The target was a carrier domain-containing protein from Adhaeribacter, possibly a single domain of it.

Target sequence: MTLFNQVKDLILAQGIVSRVAILPETDLVLDLNYKPVDIAELIRMMQREFKTNLIPEEFTSLTRLDQIIHYIQKSRQITDPY

Starting antibody Fv (H: heavy, L: light, target residues unprefixed, each chain numbered sequentially): VH: EVQLQESGPGLVKPSETLSLTCTVSGFSLTNYGVSWVRQPPGKGLEWLGVMYTGERTTYNSVFKSRLTISKDNSKNQVSLKLSSVTAADTAVYYCARNLNRRNPKDYWGQGTLVTVSS VL: DIVLTQSPDSLAVSLGERATINCRASESLYFMGLNMLHWFQQKPGQPPKLLIYRASSRASGIPDRFSGSGSRTDFTLTISSLQAEDVAVYYCHQTGNNPDTFGGGTKVEIK

In silico complex, binder last:
Amino acid sequence: MTLFNQVKDLILAQGIVSRVAILPETDLVLDLNYKPVDIAELIRMMQREFKTNLIPEEFTSLTRLDQIIHYIQKSRQITDPY
Amino acid sequence: EVQLQESGPGLVKPSETLSLTCTVSGFSLTNYGVSWVRQPPGKGLEWLGVMYTGERTTYNSVFKSRLTISKDNSKNQVSLKLSSVTAADTAVYYCARNLNRRNPKDYWGQGTLVTVSS
Amino acid sequence: DIVLTQSPDSLAVSLGERATINCRASESLYFMGLNMLHWFQQKPGQPPKLLIYRASSRASGIPDRFSGSGSRTDFTLTISSLQAEDVAVYYCHQTGNNPDTFGGGTKVEIK
């Protein structure tokens, strides 16, 4: 399963977004009205799912799904997921 | 071509449930959320709640215990129910499409007046 | 909930003069690089109409005389040269945190 599809499934589990609204260029805040609490929930879900150390201060301004994917890919390369 | 239209009874008795429907056209409820906003006569705007593109809703804290927003994607409808109404719930009720980055233009219904009276 | 406090409640301005409306948020509206504060105009019998989104961006079709500024908790709507058609009530609106809220409104009139 691709990282994109894994993150997409986490977003869908939040219940805020329809499946058809989730594209790589989708902006969770600007397109889908995510709030700080929704982003914080997603971060916690991703940290648990991918067993990686996502640093909140580095996560600023990452509202597009493609940006989030790239950040996670970089985090997994640097941080041992176990 | 984007349109939103509120419909429902204009008169509701105290203690009963106010029920409105927002019918949308020119866009899909799977791509845009819809908010409900009301305005008592001579007063300011009050945000009531939103139906997101999924099934999640968020409500104004003051109204949360009495308010339900639901949708039917196949009918292009978003519904509002406000239970146990009083005269304080008399207002013009609007539905509006949420903004997004792709189209930073707002769309509102014309509004419908609901009067709560015996 | 985030309280938006508008000032003044009403404002009388001569044609061609500057009108300035302030909105203060009880909490910062700065979120992920954006200020989630918007300005609406409402004329009698009409729904609200978006003027400014995300603090400073002019909505489609809005004249250059309308501008927005500010950040975090303090925001300003400016009408640089008031026209007769600008007589309306102006509301700030925040989408930075749940639930969304509106300011109390500012009525703008011709002096």

All structures, gains, losses and ties described here were computed rather than measured.

## Design 1: CDR-H2 and CDR-H3

The starting antibody was the first template, the best design so far. H:Thr53 changed to Asn, H:Gly54 to Gln and H:Asn98 to Gly. The threonine and glycine had hydrogen-bonded to the backbone of target Ser18 and Ile16, respectively, and the asparagine to Asn33.

Predicted affinity declined steeply, and the template stayed. No reliable complex emerged. Disturbed hydrogen bonding was a plausible cause, but no single change could be blamed.

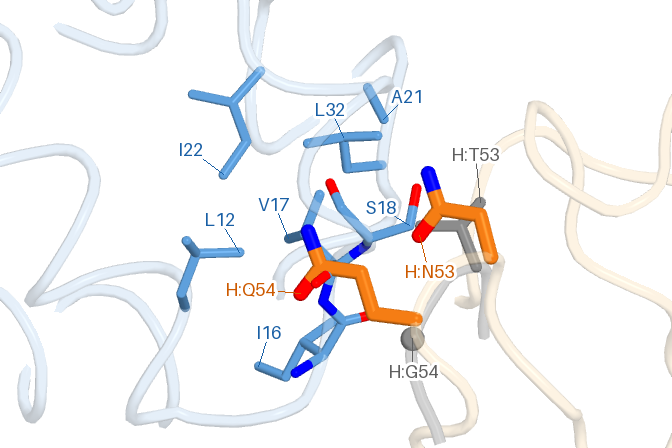
Close-up of H:Thr53 to Asn and H:Gly54 to Gln near target Ile16, Val17 and Ser18, with old side chains gray, new ones orange and target residues blue. Throughout, dashed lines are the polar contacts of just the one model drawn; a bond that most other predictions lack is treated as absent in the text.

## Design 2: L:Met32

L:Met32 changed to Lys. This CDR-L1 methionine had rested against target Leu62 and Thr63.

The change greatly weakened predicted affinity and was dropped. The binder's position became uncertain. Lysine is similarly long and flexible, so the likely problem was the cost of shielding its charge from water.

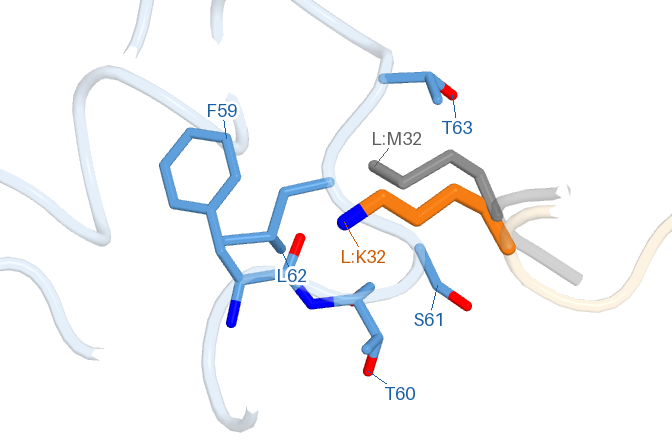
L:Met32 to Lys, with target Phe59, Leu62 and Thr63.

## Design 3: L:Asn97

L:Asn97 changed to Asp in CDR-L3, where it had only grazed target Lys35 and Pro36.

Predicted association was strongly disfavored relative to the template, which was retained. No trustworthy arrangement was found. An acid near a lysine might have seemed attractive, and the slight original contacts did not explain the loss.

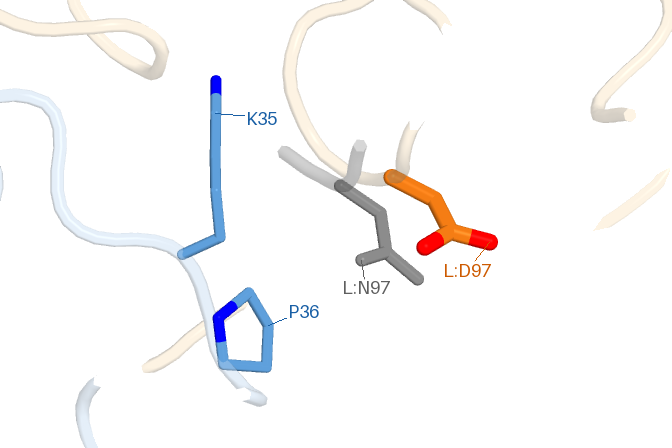
L:Asn97 to Asp, with target Lys35 and Pro36.

## Design 4: L:Met32

L:Met32 changed to Asn, replacing the side chain that lay against target Leu62 and Thr63.

Our model suggested that this severely hindered recognition, so the template stood. The complex could not be modelled with confidence. Asparagine is neutral but short and polar, so together with lysine it pointed to a need for nonpolar reach.

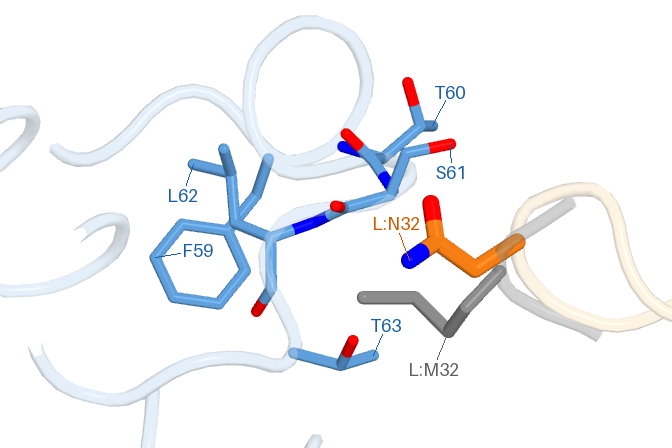
L:Met32 to Asn, with target Phe59, Leu62 and Thr63.

## Design 5: H:Tyr52, H:Arg56 and H:Arg101

H:Tyr52 changed to Asn, H:Arg56 to Glu and H:Arg101 to His. The tyrosine had covered target Ile16 and Asn33. H:Arg56 had contacted Gly15 and Ile16 and formed a salt bridge with Asp38. H:Arg101 had paired with Asp27 and touched Glu25, Leu30 and Asp31, while lying near the like charge of Arg64.

Predicted affinity fell far below the template's, and the set was discarded. The placement was unresolved. Losing an aromatic ring or putting an acid opposite Asp38 could have hurt, but the effects were not separable.

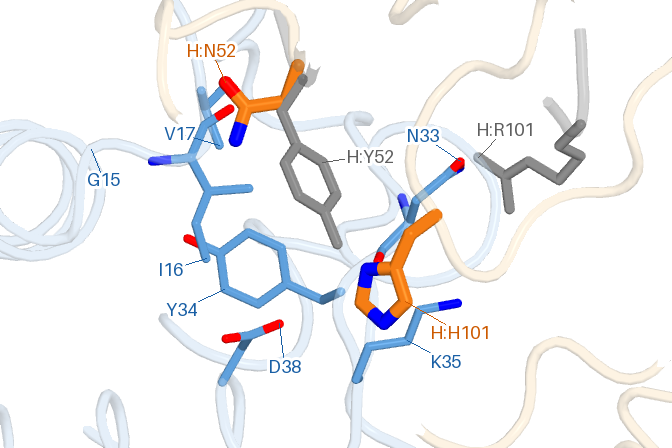
H:Arg101 to His and H:Tyr52 to Asn, with target Ile16, Asn33 and Asp38.

## Design 6: L:Phe31

L:Phe31 changed to Ser. Its CDR-L1 ring had nestled among target Val29, Lys35, Pro36 and Ile39.

This sharply weakened predicted affinity and was not kept. No dependable binding mode remained. Small, polar serine presumably left this largely hydrophobic patch uncovered.

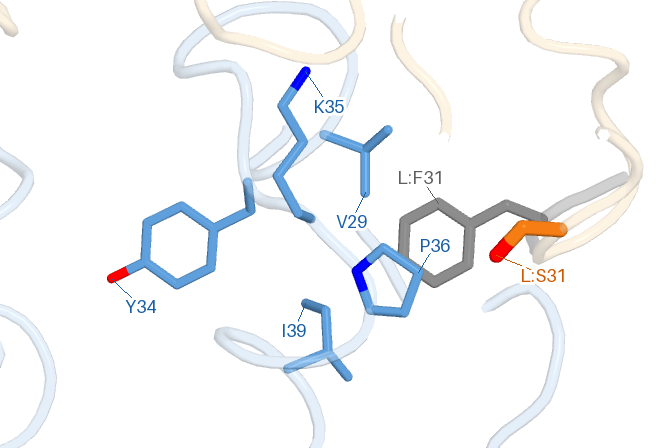
L:Phe31 to Ser, with target Val29, Lys35, Pro36 and Ile39.

## Design 7: L:Gly96

L:Gly96 changed to Leu in CDR-L3. The glycine had made only glancing contact with target Lys35 and Pro36.

Predicted association was favored over the template, and this design replaced it. Leucine pressed against Pro36, probably helping by covering the nonpolar ring. Elsewhere, H:Thr53 gained a hydrogen bond to the Ile16 backbone, L:Asn98 gained one to Lys35, and H:Arg56 settled against Gly15. L:Arg54 left Leu30, and H:Arg101 was no longer near Arg64.

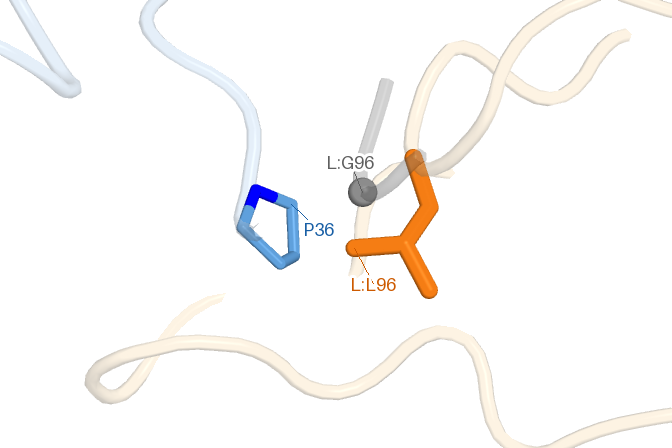
L:Gly96 to Leu, with target Pro36.

## Design 8: H:Tyr52, L:Met32 and L:Leu96

H:Tyr52 changed to Leu, L:Met32 to Leu and L:Leu96 to Val. In the new template, the tyrosine touched target Ile16, the methionine Val29, Phe59, Thr60 and Thr63, and the leucine Pro36.

Our model suggested much poorer recognition, and the template was kept. It offered no convincing complex. All the replacements were hydrophobic, so shape and reach probably mattered too, though it was unclear at which position.

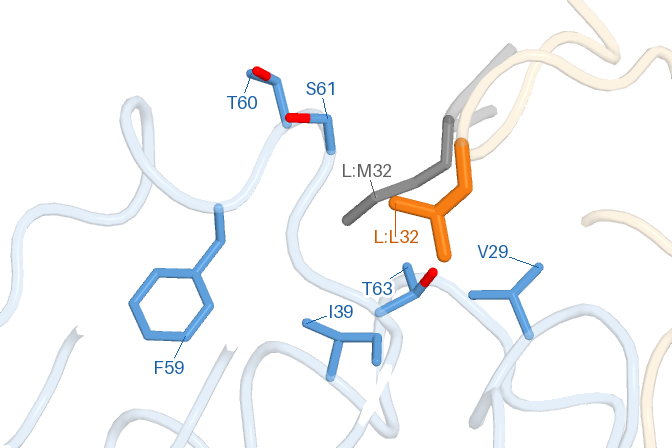
L:Met32 to Leu, with target Val29, Phe59, Thr60 and Thr63.

## Design 9: H:Arg101, L:Phe31 and L:Asn98

H:Arg101 changed to Lys, L:Phe31 to Ile and L:Asn98 to Ser. The arginine had leaned on target Leu30, the phenylalanine had covered Val29, Lys35, Pro36 and Ile39, and the asparagine had hydrogen-bonded to Lys35.

Predicted affinity showed a large decline, and none was adopted. The binder had no well-defined position. Losing the ring fitted the earlier serine result, but the other changes could also have contributed.

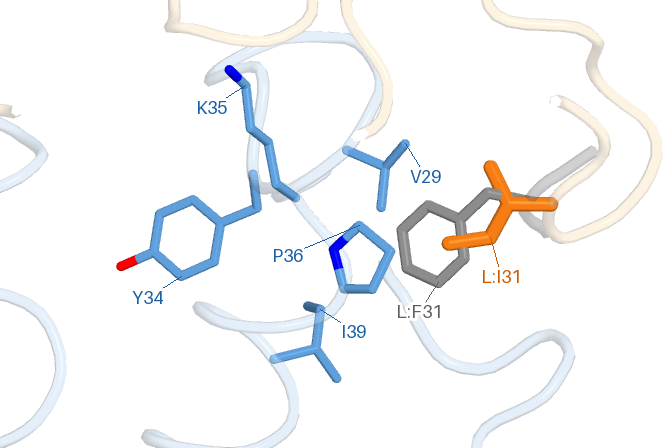
L:Phe31 to Ile, with target Val29, Lys35, Pro36 and Ile39.

## Design 10: L:Met32

L:Met32 changed to Lys, this time with L:Leu96 present and the methionine lying against target Val29, Phe59, Thr60 and Thr63.

The change again greatly weakened predicted affinity and was set aside. No credible complex resulted. This partly nonpolar surface apparently suited a charge poorly in either template.

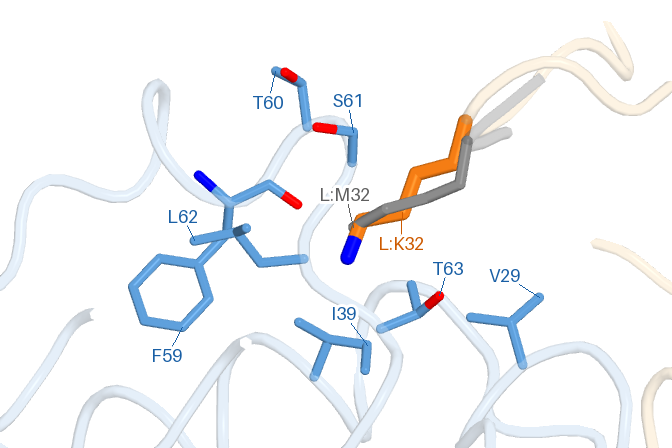
L:Met32 to Lys, with target Val29, Phe59, Thr60 and Thr63.

## Design 11: H:Arg56

H:Arg56 changed to Val in CDR-H2. The arginine had hydrogen-bonded to the backbone of target Gln14 and Gly15, rested on Gly15 and formed a salt bridge with Glu41.

Predicted association was heavily disfavored, leaving the template in place. The fit could not be established. Like the glutamate in design 5, valine lacked the length and positive charge that probably let arginine engage the target's acids.

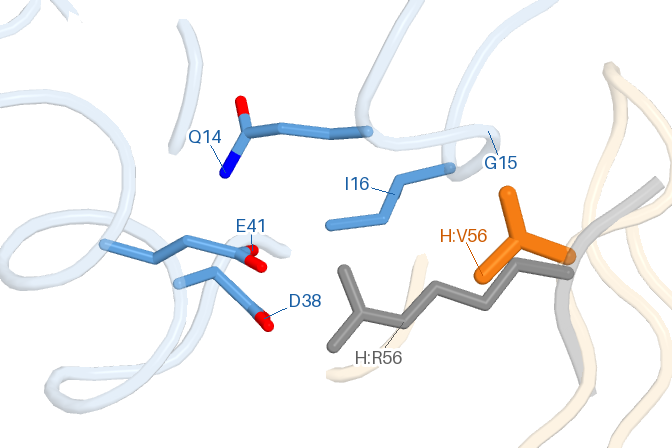
H:Arg56 to Val, with target Gln14, Gly15, Asp38 and Glu41.

## Design 12: H:Arg101

H:Arg101 changed to Pro in CDR-H3. In this template, the arginine's contact was with target Leu30.

Our model suggested enhanced recognition, and the design became the template. Proline touched both Leu30 and Asn33. Its ring may have stiffened the loop while supplying compact nonpolar surface. Histidine and lysine offered no such constraint, but had been tested only alongside other changes.

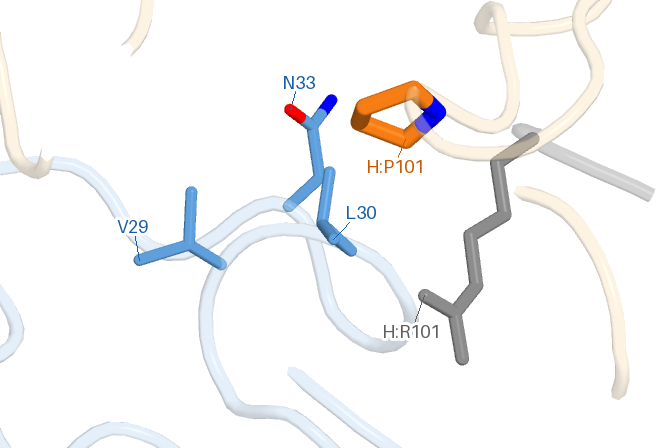
H:Arg101 to Pro, with target Val29, Leu30 and Asn33.

## Design 13: H:Gly54

H:Gly54 changed to Tyr. This CDR-H2 glycine had shared a backbone hydrogen bond with target Ile16.

Predicted affinity declined, and glycine was retained. Tyrosine lay against Gly15, but the bond to Ile16 was gone. Close backbone pairing probably favored glycine's small size and flexibility, consistent with the design that carried glutamine here.

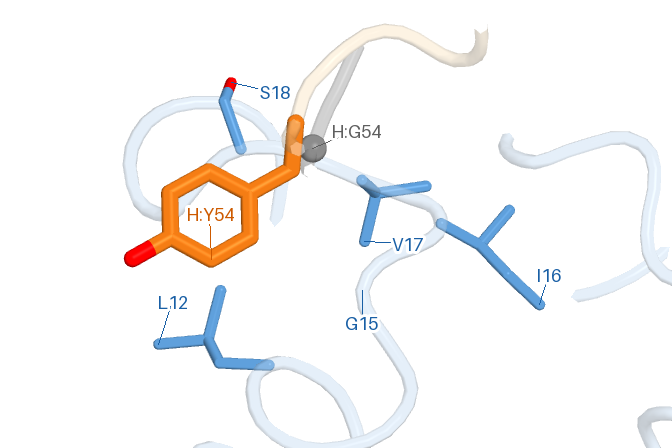
H:Gly54 to Tyr, with target Gly15, Ile16 and Ser18.

## Design 14: H:Thr53, H:Glu55 and H:Arg102

H:Thr53 changed to Ser, H:Glu55 to Asp and H:Arg102 to Lys. The threonine had hydrogen-bonded to the backbone of target Ile16 and Ser18, and the glutamate's backbone to that of Gly15. The arginine had contacted Leu30 and formed a salt bridge with Asp31.

Together these improved predicted affinity, and all entered the template. H:Asp55 kept the Gly15 bond, while H:Ser53 only brushed Ile16 to Ser18 and H:Lys102 scarcely reached Asp31. H:Gly54 lost its Ile16 bond, H:Pro101 left Leu30, and L:Phe31 left Ile39. However, L:Arg54 in CDR-L2 gained contact with Leu30 and hydrogen bonds to Asn33 and the Val29 backbone. The smaller residues may have allowed this rearrangement, but this design could not apportion the credit.

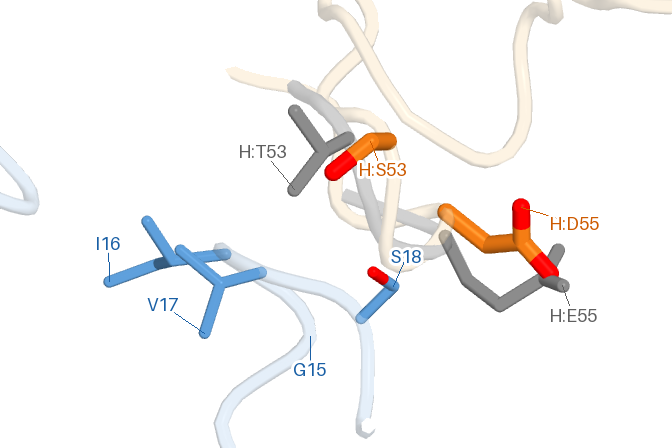
H:Thr53 to Ser and H:Glu55 to Asp, with target Gly15, Ile16, Val17 and Ser18.

## Design 15: H:Ser53

H:Ser53 changed back to Thr. The serine had only skimmed target Ile16, Val17 and Ser18.

Predicted association was disfavored relative to the template, so serine stayed. Threonine restored hydrogen bonds to the Ile16 and Ser18 backbone, and L:Met32 gained contact with Phe59. The reversal supported serine's contribution in this setting, although the contacts did not explain it.

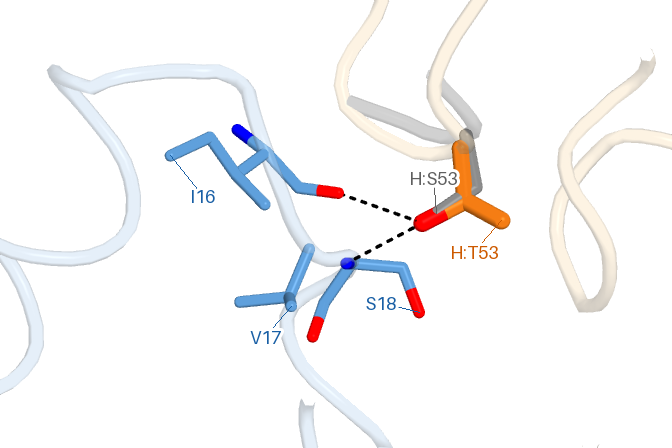
H:Ser53 to Thr, with target Ile16, Val17 and Ser18.

## Design 16: L:Thr95

L:Thr95 changed to Asp in CDR-L3, where it had been in marginal contact with target Lys35.

Our model suggested little effect on recognition, and the template was unchanged. Aspartate formed a salt bridge with Lys35, H:Ser53 bonded to the Ile16 backbone, and H:Lys102 met Asp31. Meanwhile, L:Arg54 lost its Val29 bond and its packing against Leu30, and H:Arg56 its packing against Gln14. Gains and losses may have cancelled, and Lys35 already had an acidic partner in L:Asp100.

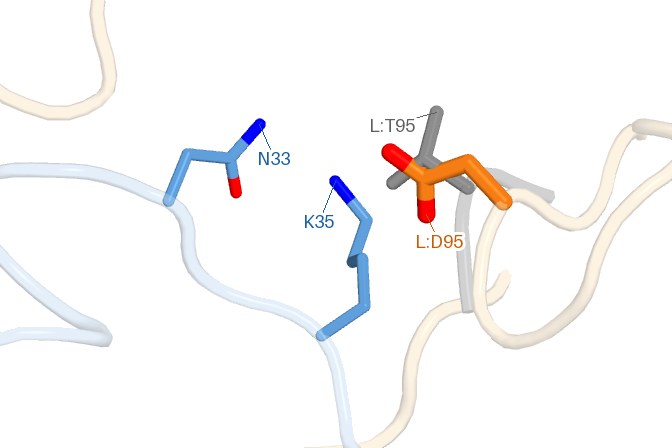
L:Thr95 to Asp, with target Asn33 and Lys35.

## What the target wanted

Design 14 was the best overall, with predicted binding far better than the start and a moderately confident interface. It carried H:Thr53 to Ser, H:Glu55 to Asp, H:Arg101 to Pro, H:Arg102 to Lys and L:Gly96 to Leu.

Final sequences: VH: EVQLQESGPGLVKPSETLSLTCTVSGFSLTNYGVSWVRQPPGKGLEWLGVMYSGDRTTYNSVFKSRLTISKDNSKNQVSLKLSSVTAADTAVYYCARNLNPKNPKDYWGQGTLVTVSS VL: DIVLTQSPDSLAVSLGERATINCRASESLYFMGLNMLHWFQQKPGQPPKLLIYRASSRASGIPDRFSGSGSRTDFTLTISSLQAEDVAVYYCHQTLNNPDTFGGGTKVEIK

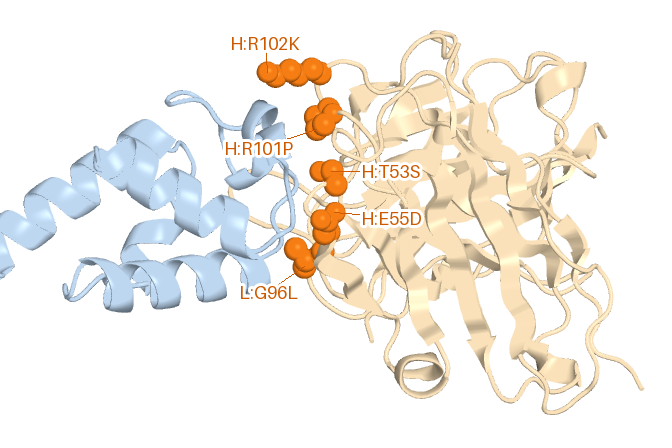
The whole final complex, with the target pale blue, the binder pale orange and side chains differing from the start as orange spheres.

The predictions favored nonpolar cover from the light chain: aromatic L:Phe31 on target Val29, Lys35 and Pro36, flexible L:Met32 on Val29, Thr60 and Thr63, and L:Leu96 on Pro36. L:Asn98 and L:Asp100 supplied polar partners for Lys35, while L:Leu34 and L:Arg54 met Leu30, though none of these was tested alone.

In the heavy chain, they favored small residues at H:53 and H:54 and backbone pairing with the target loop at Gly15, beside H:Tyr52 on Ile16. They also favored long, positive H:Arg56 reaching Glu41, and proline at H:101.

They argued against polar or charged residues at L:32, a small polar one at L:31, bulk at H:54 and loss of the arginine at H:56. Extra acids near Lys35 brought no predicted benefit: aspartate was neutral in effect at L:95 and strongly unfavorable at L:97.